Minibinder design against a response regulator from Methylicorpusculum sp.

Target sequence: MGCRGNVRRSEPDFGSVFWFTARLGKILQKNETIKSIKSASESAEAVLRRDHSGTRILVAEDDEINRMLTHHQLLDTGLVLEFAENGKVAVEKARANRYQLIMMDIQMPEMDGIYATKAIRLLPGYAEIPIIAMTANVFSQDRQVCLDAGINDHLPKPVRTEYLYDTLLKWLEK

Starting binder: PSLAELVRKYLKNPKNRRLLVQILEAYLPEEFEKEYSNFEKYSDEEIVKVFEKHPKIFTVKFLERVFQ

This is the structural model for those sequences.
């Protein structure tokens, strides 16, 4: 029985939510034909920048090269990325800051990402925050272990840019 | 400098080779997976040629931003 819709609502900090809900009104500038053309071509990257700029994302990844890639992939989205090089740092940062989504490398040694996910789920305000696993072997991972730890979704490594944007949109729109 | 010259320059450092391979894997559309396999086994010149085959994705400006 899924009863999460009523209980997950939290108010730890309405500041960022209020800012975004004060949305710009529809901008009408005598360019209806141009507006029609633009809406037909809008990319997931553009939607992230338009609707989710300033959103804080934690990325836990122990490989320097993988962190550089992720930084570059999201450079133009307006998202505010912070990195953790291991699970312990990820928990420390989640405790000290508010993140709207966490990307967690579960391939880090000794199940570090799984343990970090469990620890983060125990922190105030993180019961419903999306945690997206990154893994090279989606089919070889124990899905029940990931679900029990509180992981919401998976991204296969290498993390393809088009899938990354779509996954972020999916979870940030909730 | 041409795209090929830039890629060759970066390939002189093994860390840059890893990043270039991951860029190819992350940015090439999924339909190209059948055309290319296992970039880790490619020679440096084969890597250069893959970048050159996709100029709509990989420009000099693109790569400079990666390595800045």
């Amino acid at each position: 029985m899924g009863c999460r819709g009523n209980v997950r609502r939290s108010e730890p900090d309405f500041g960022s939510v209020f800012w975004f809900t004060a949305r710009l009104g529809k901008i009408l500038q005598k360019n209806e034909t141009i507006k029609s053309i633009k809406s037909a071509s809008e990319s997931a990257e553009a939607v992230l920048r338009r609707d989710h700029s300033g959103t804080r994302i934690l990325v836990a990844e122990d490989d320097e090269i993988n962190r550089m890639l992720t930084h570059h992939q999201l450079l133009d989205t307006g998202l505010v990325l912070e990195f953790a090089e291991n699970g312990k740092v990820a928990v420390e940062k989640a405790r000290a800051n508010r993140y709207q989504l966490i990307m967690m490398d579960i391939q880090m040694p000794e199940m570090d990402g799984i343990y970090a996910t469990k620890a983060i789920r125990l922190l105030p305000g993180y019961a419903e925050i999306p945690i997206i696993a990154m893994t090279a072997n989606v089919f070889s991972q124990d899905r029940q272990v990931c679900l029990d730890a509180g992981i919401n979704d998976h991204l296969p490594k290498p993390v393809r840019t088009e899938y990354l944007y779509d996954t972020l949109l999916k979870w940030l729109e909730k | 400098p041409s795209l090929a010259e830039l890629v060759r320059k970066y390939l002189k450092n093994p860390k840059n080779r890893r990043l270039l391979v991951q860029i190819l894997e992350a940015y090439l559309p999924e339909e190209f997976e059948k055309e290319y396999s296992n970039f880790e086994k490619y020679s440096d010149e084969e890597i250069v040629k893959v970048f050159e085959k996709h100029p709509k994705i990989f420009t000099v400006k693109f790569l400079e931003r990666v390595f800045q």

All structures and outcomes here come from computed predictions, and no affinity has been measured.

1. The first mutant is L19→F, where the helix 2 leucine rests against target I65, M68 and L69. Taken alone, it is predicted to bind less tightly than the starting design, which remains the reference, the best design so far. Phenylalanine reaches the same residues, so this hydrophobic patch may suit a branched side chain better than a rigid ring.

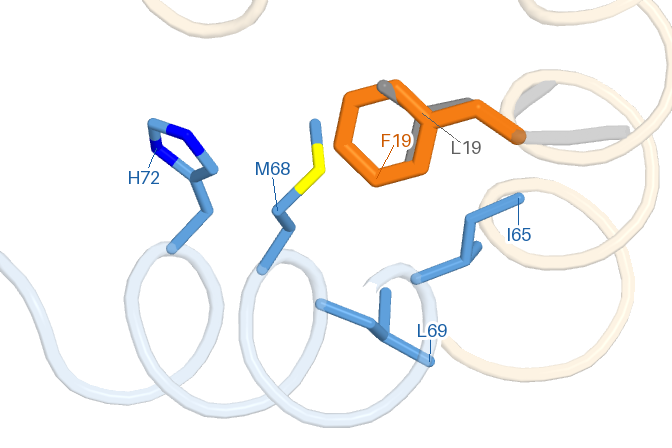
L19→F with the old binder laid onto the new pose, showing the old side chain in gray, the new in orange, and target I65, M68, L69 and H72 in blue. Throughout, dashed lines are the polar contacts of just the one model drawn; the text follows the consensus of the predictions, so the two can differ.

2. The change I23→L alters a helix 2 residue lying against target L69. The predicted outcome for binding is an improvement, and this becomes the reference. L23 only grazes L69, but binder Q22 now packs there, while binder E25 loses its backbone hydrogen bond to target R160. Moving the side-chain branch outward may let the helix settle differently.

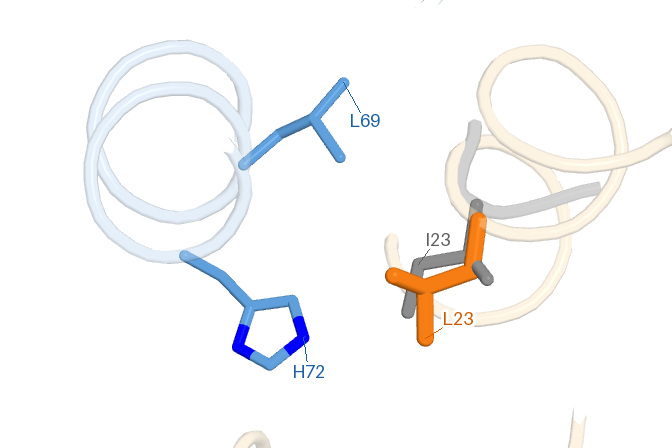
I23→L beside target L69 and H72.

3. V66→A trims a helix 5 residue touching target H72. This form is modelled to grip more tightly and is carried forward. Alanine still meets H72, the backbone of binder F62 gains a hydrogen bond to it, and binder R65 reaches target L75. The smaller side chain probably lets helix 5 approach more closely.

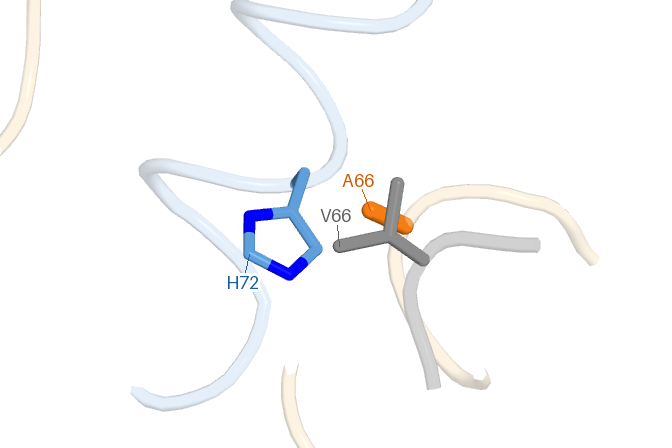
V66→A beside target H72.

4. Next is A26→F + L28→E + E33→R + F62→M. Binder A26, in helix 2, touches target L69 and hydrogen-bonds through its backbone to target T161. The backbone of loop residue L28 and the charge of E33 in helix 3 hold target R160, and F62 meets target H72. Predicted affinity falls steeply, and no reliable pose emerges. Crowding at position 26 or repulsion between arginines could contribute.

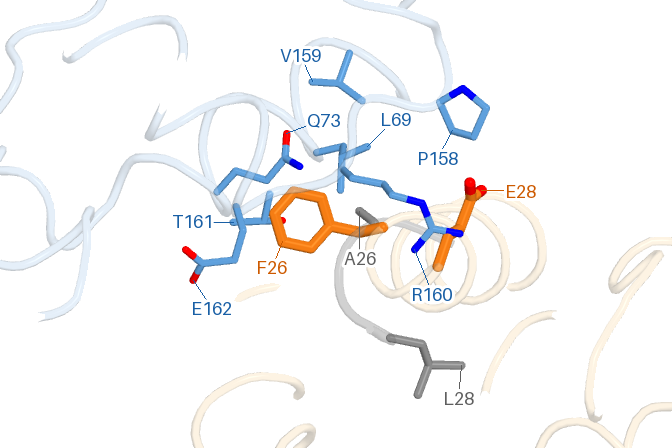
A26→F and L28→E laid onto the earlier pose, near target L69, R160 and T161.

5. In L23→K + Y27→F + E33→R + F62→M, the last two changes recur. L23 grazes target L69 and H72, while Y27 hydrogen-bonds to H72 and lies against target H72, Q73 and T161. The mutant is expected to bind far less tightly than the reference, and its placement is uncertain. Losing the tyrosine hydroxyl and putting a charge beside a leucine are plausible costs, though neither is isolated.

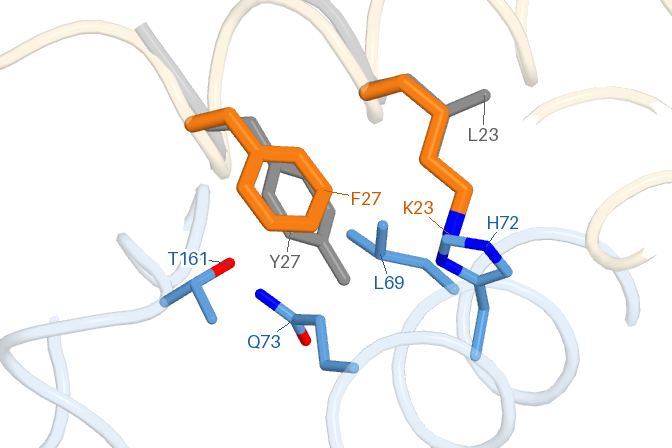
Y27→F and L23→K laid onto the earlier pose, near target L69, H72, Q73 and T161.

6. K15→V + E30→Q + E33→Q + R65→E replaces residues that form salt bridges: K15 with target E64, E30 and E33 with target R160, and R65 with target D76. The computed outcome is a large decline, with no dependable pose. These charge pairs can no longer form, and glutamate at 65 may repel D76.

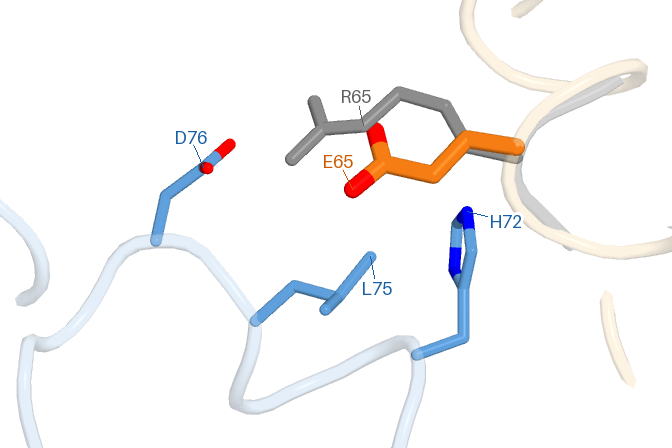
R65→E laid onto the earlier pose, near target H72, L75 and D76.

7. A26→G + A66→E replaces one alanine at target L69 and T161 and another at target H72. This form is predicted to grip far less tightly and cannot be placed with confidence. Glycine may loosen helix 2, or glutamate may be too large and polar for the close approach to H72.

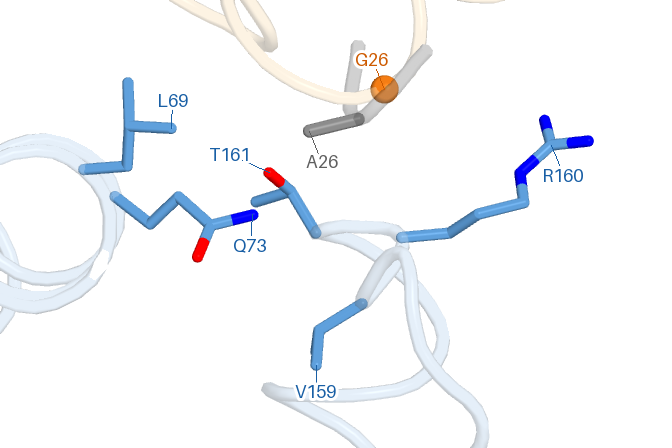
A26→G near target L69, V159, R160 and T161.

8. In Q22→A + F62→M, the glutamine hydrogen-bonds to target N66 and touches target L69, while the phenylalanine lies against target H72. Predicted affinity goes up, giving a new reference. A22 gives up the hydrogen bond and just brushes target I65 and L69, M62 preserves the H72 contacts, and binder E33 adds packing against target R160. Alanine's helix preference or methionine's flexibility could be responsible.

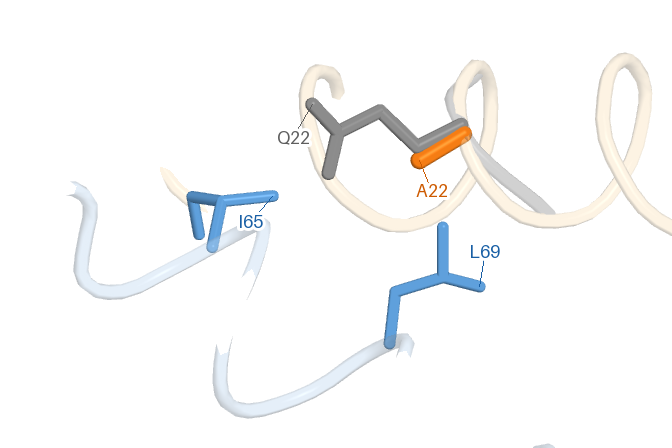
Q22→A with the old binder laid onto the new pose, near target I65 and L69.

9. A26→L + L28→E + E30→K + A66→F changes both alanines from mutant 7, along with loop residues that contact target R160. The mutant is expected to bind much less tightly than the reference, and no trustworthy pose results. Added bulk at the alanine sites is a likely burden, as is a lysine near R160.

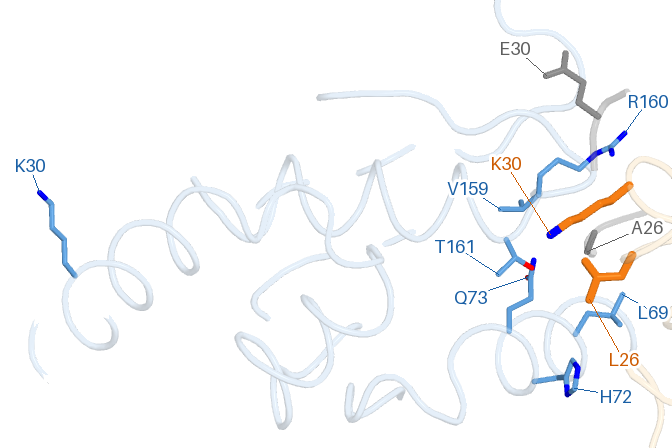
A26→L and E30→K near target L69, H72, R160 and T161.

10. E25→Q + E30→D alters glutamates that rest against target P158 and R160, respectively. The predicted outcome is a decline. Q25 keeps P158 and adds a backbone hydrogen bond to R160, D30 forms a salt bridge with R160, and binder E33 stops packing there. With gains as well as a loss, the contacts do not readily explain the result.

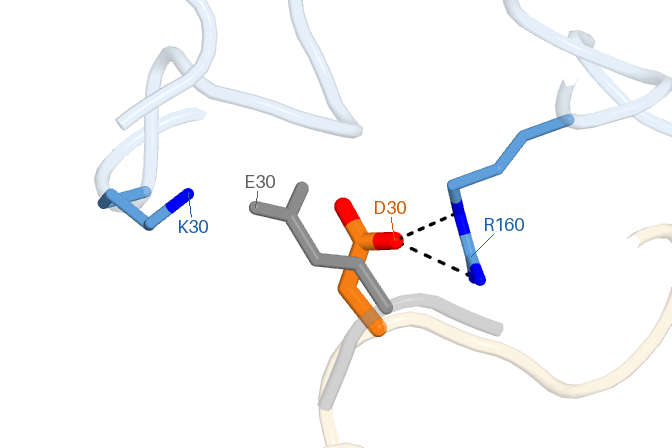
E30→D with target K30 and R160.

11. E25→Q + S37→E pairs the same change at target P158 with one at a helix 3 serine that has no lasting target contact. This form is modelled to grip about as tightly, and the reference stands. Q25 still touches P158, and E37 finds no steady partner. Position 25 appears not to need its charge, which casts suspicion on D30 in the previous mutant.

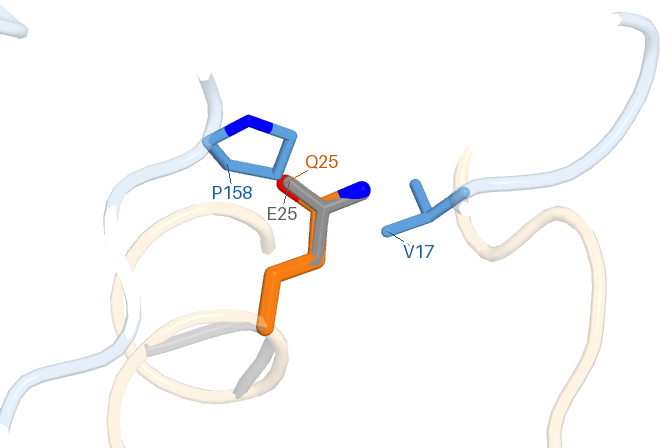
E25→Q with the old binder laid onto the new pose, near target V17 and P158.

12. In N16→G + E25→Q + Y36→I + F39→V, only E25 starts with a steady contact, to target P158. Predicted affinity rises, and all four changes enter the reference. Q25 adds a backbone hydrogen bond to target R160 and I36 brushes that arginine, while binder E33 loses its salt bridge and packing there. G16 and V39 make no lasting contact. Helix 3 may be repacking, but no single change can take the credit.

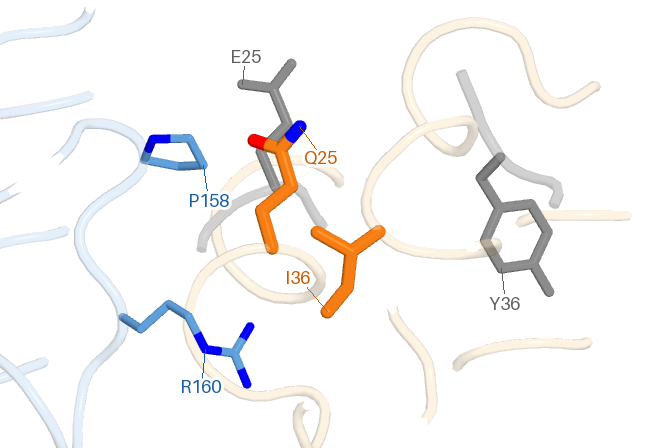
E25→Q and Y36→I near target P158 and R160.

13. K15→D + L23→W + A26→Y + I36→Y alters the lysine at target E64 and I65, the leucine and alanine near target L69, and the isoleucine near target R160. The mutant is predicted to bind far less tightly than the reference, with its pose unresolved. Aspartate may repel E64, and large rings at 23 and 26 may hold helix 2 off the target.

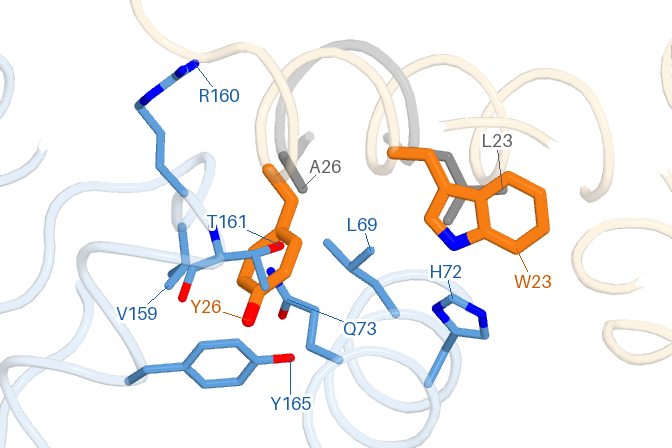
A26→Y and L23→W laid onto the earlier pose, near target L69, H72, Q73 and T161.

14. R18→Q + R65→Q neutralizes the arginines paired with target D63 and D76. The computed outcome for binding is a decline. The glutamines retain packing against target I65 and L75, respectively, but the salt bridges disappear. At least one of these charge pairs probably matters.

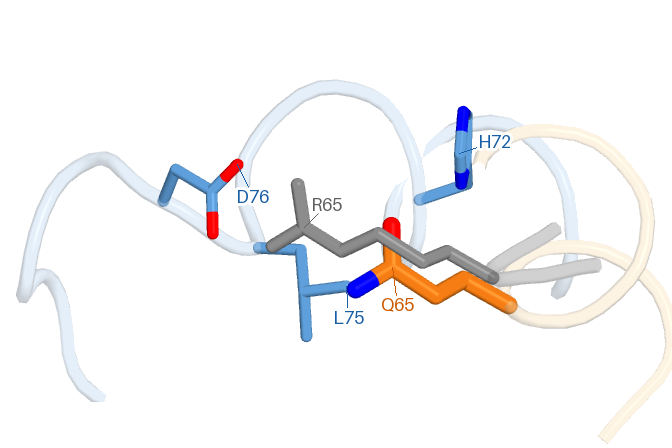
R65→Q near target H72, L75 and D76.

15. E30→V replaces a loop glutamate that now only skims target R160. This form is expected to grip about as tightly and is not carried forward. Valine skims R160 too, suggesting that the charge here adds little in this reference.

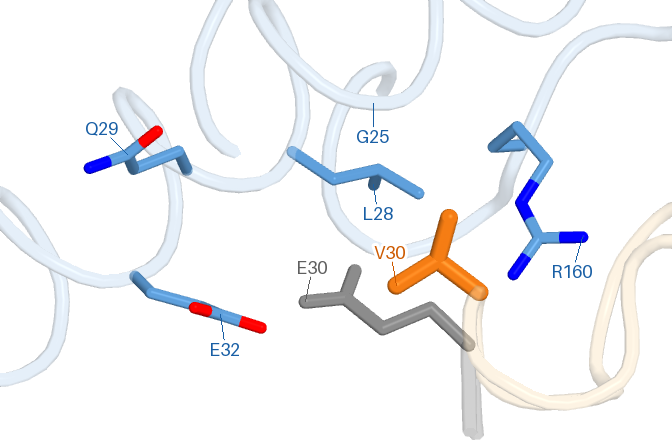
E30→V with target G25, L28, Q29, E32 and R160.

16. L19→F + L23→M + A26→Q + L28→M changes the helix 2 face over target L69 and the loop residue whose backbone bonds to target R160. Predicted affinity drops sharply. Yet F19 adds target H72, and Q26 reaches target P158 and V159, hydrogen-bonding to the latter's backbone. Binder Y27 also bonds to the backbone of target Q73, and binder E33 regains its salt bridge. These gains do not explain the drop, though the larger side chains may strain the fit.

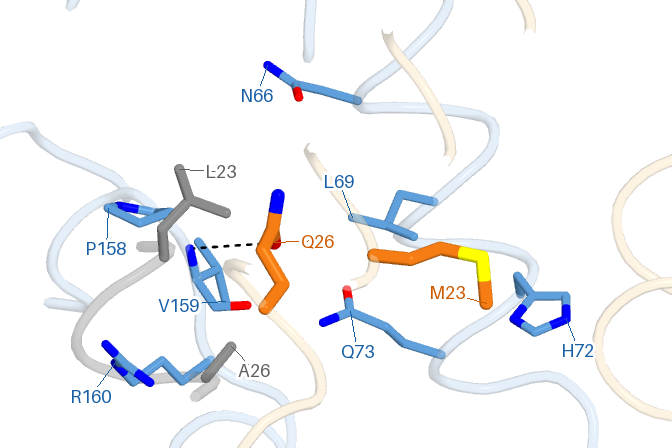
A26→Q and L23→M near target L69, H72, P158 and V159.

17. In A22→M + A26→P + P29→L + M62→Q, A22 and P29 lightly touch target L69 and R160, respectively, A26 bonds to target T161, and M62 rests on target H72. The mutant is predicted to bind far less tightly than the reference and has no reliable placement. Proline lacks a backbone amide hydrogen and may distort the helix beside T161, although the other changes could also contribute.

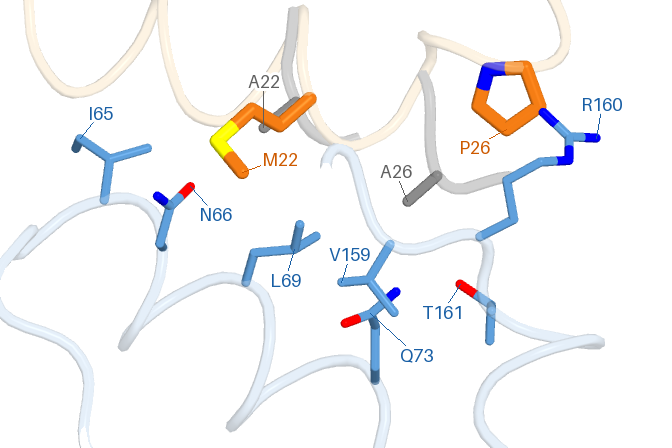
A26→P and A22→M laid onto the earlier pose, near target I65, L69 and T161.

The best design is mutant 12, which carries N16→G + Q22→A + I23→L + E25→Q + Y36→I + F39→V + F62→M + V66→A and is predicted to bind far better than the start.

Final binder: PSLAELVRKYLKNPKGRRLLVALLQAYLPEEFEKEISNVEKYSDEEIVKVFEKHPKIFTVKMLERAFQ

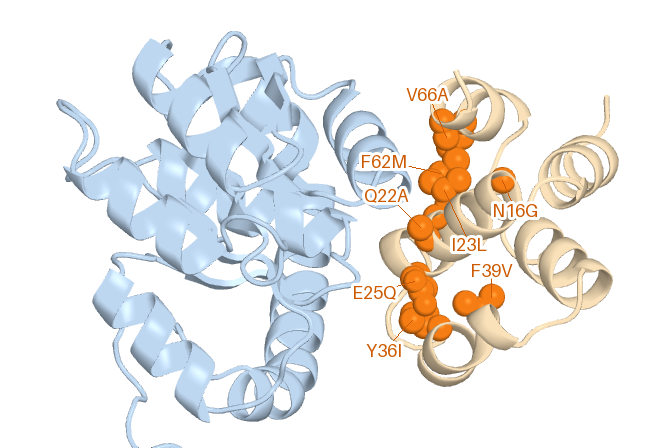
The final complex, with the target in pale blue, the binder in pale orange and side chains that differ from the start as orange spheres.

The predictions favor a binder that lays modest aliphatic side chains over target I65, M68 and L69: leucine rather than phenylalanine at 19, leucine rather than isoleucine at 23, and alanine at 26, with alanine also accepted at 22. The backbone at binder positions 25, 26 and 28 hydrogen-bonds to target R160 and T161. Around target H72, the favored design has Y27, M62 and a small residue at 66. It also keeps positive side chains at 15, 18 and 65, opposite target E64, D63 and D76, whereas salt bridges to target R160 appear dispensable.

The predictions argue against adding bulk to the helix 2 contact face and against removing or reversing those positive charges. Every mutant that replaces binder A26 fares far worse, though always with other changes present, so alanine is the cautious choice there. Overall, they favor a close fit over extra contacts from larger side chains.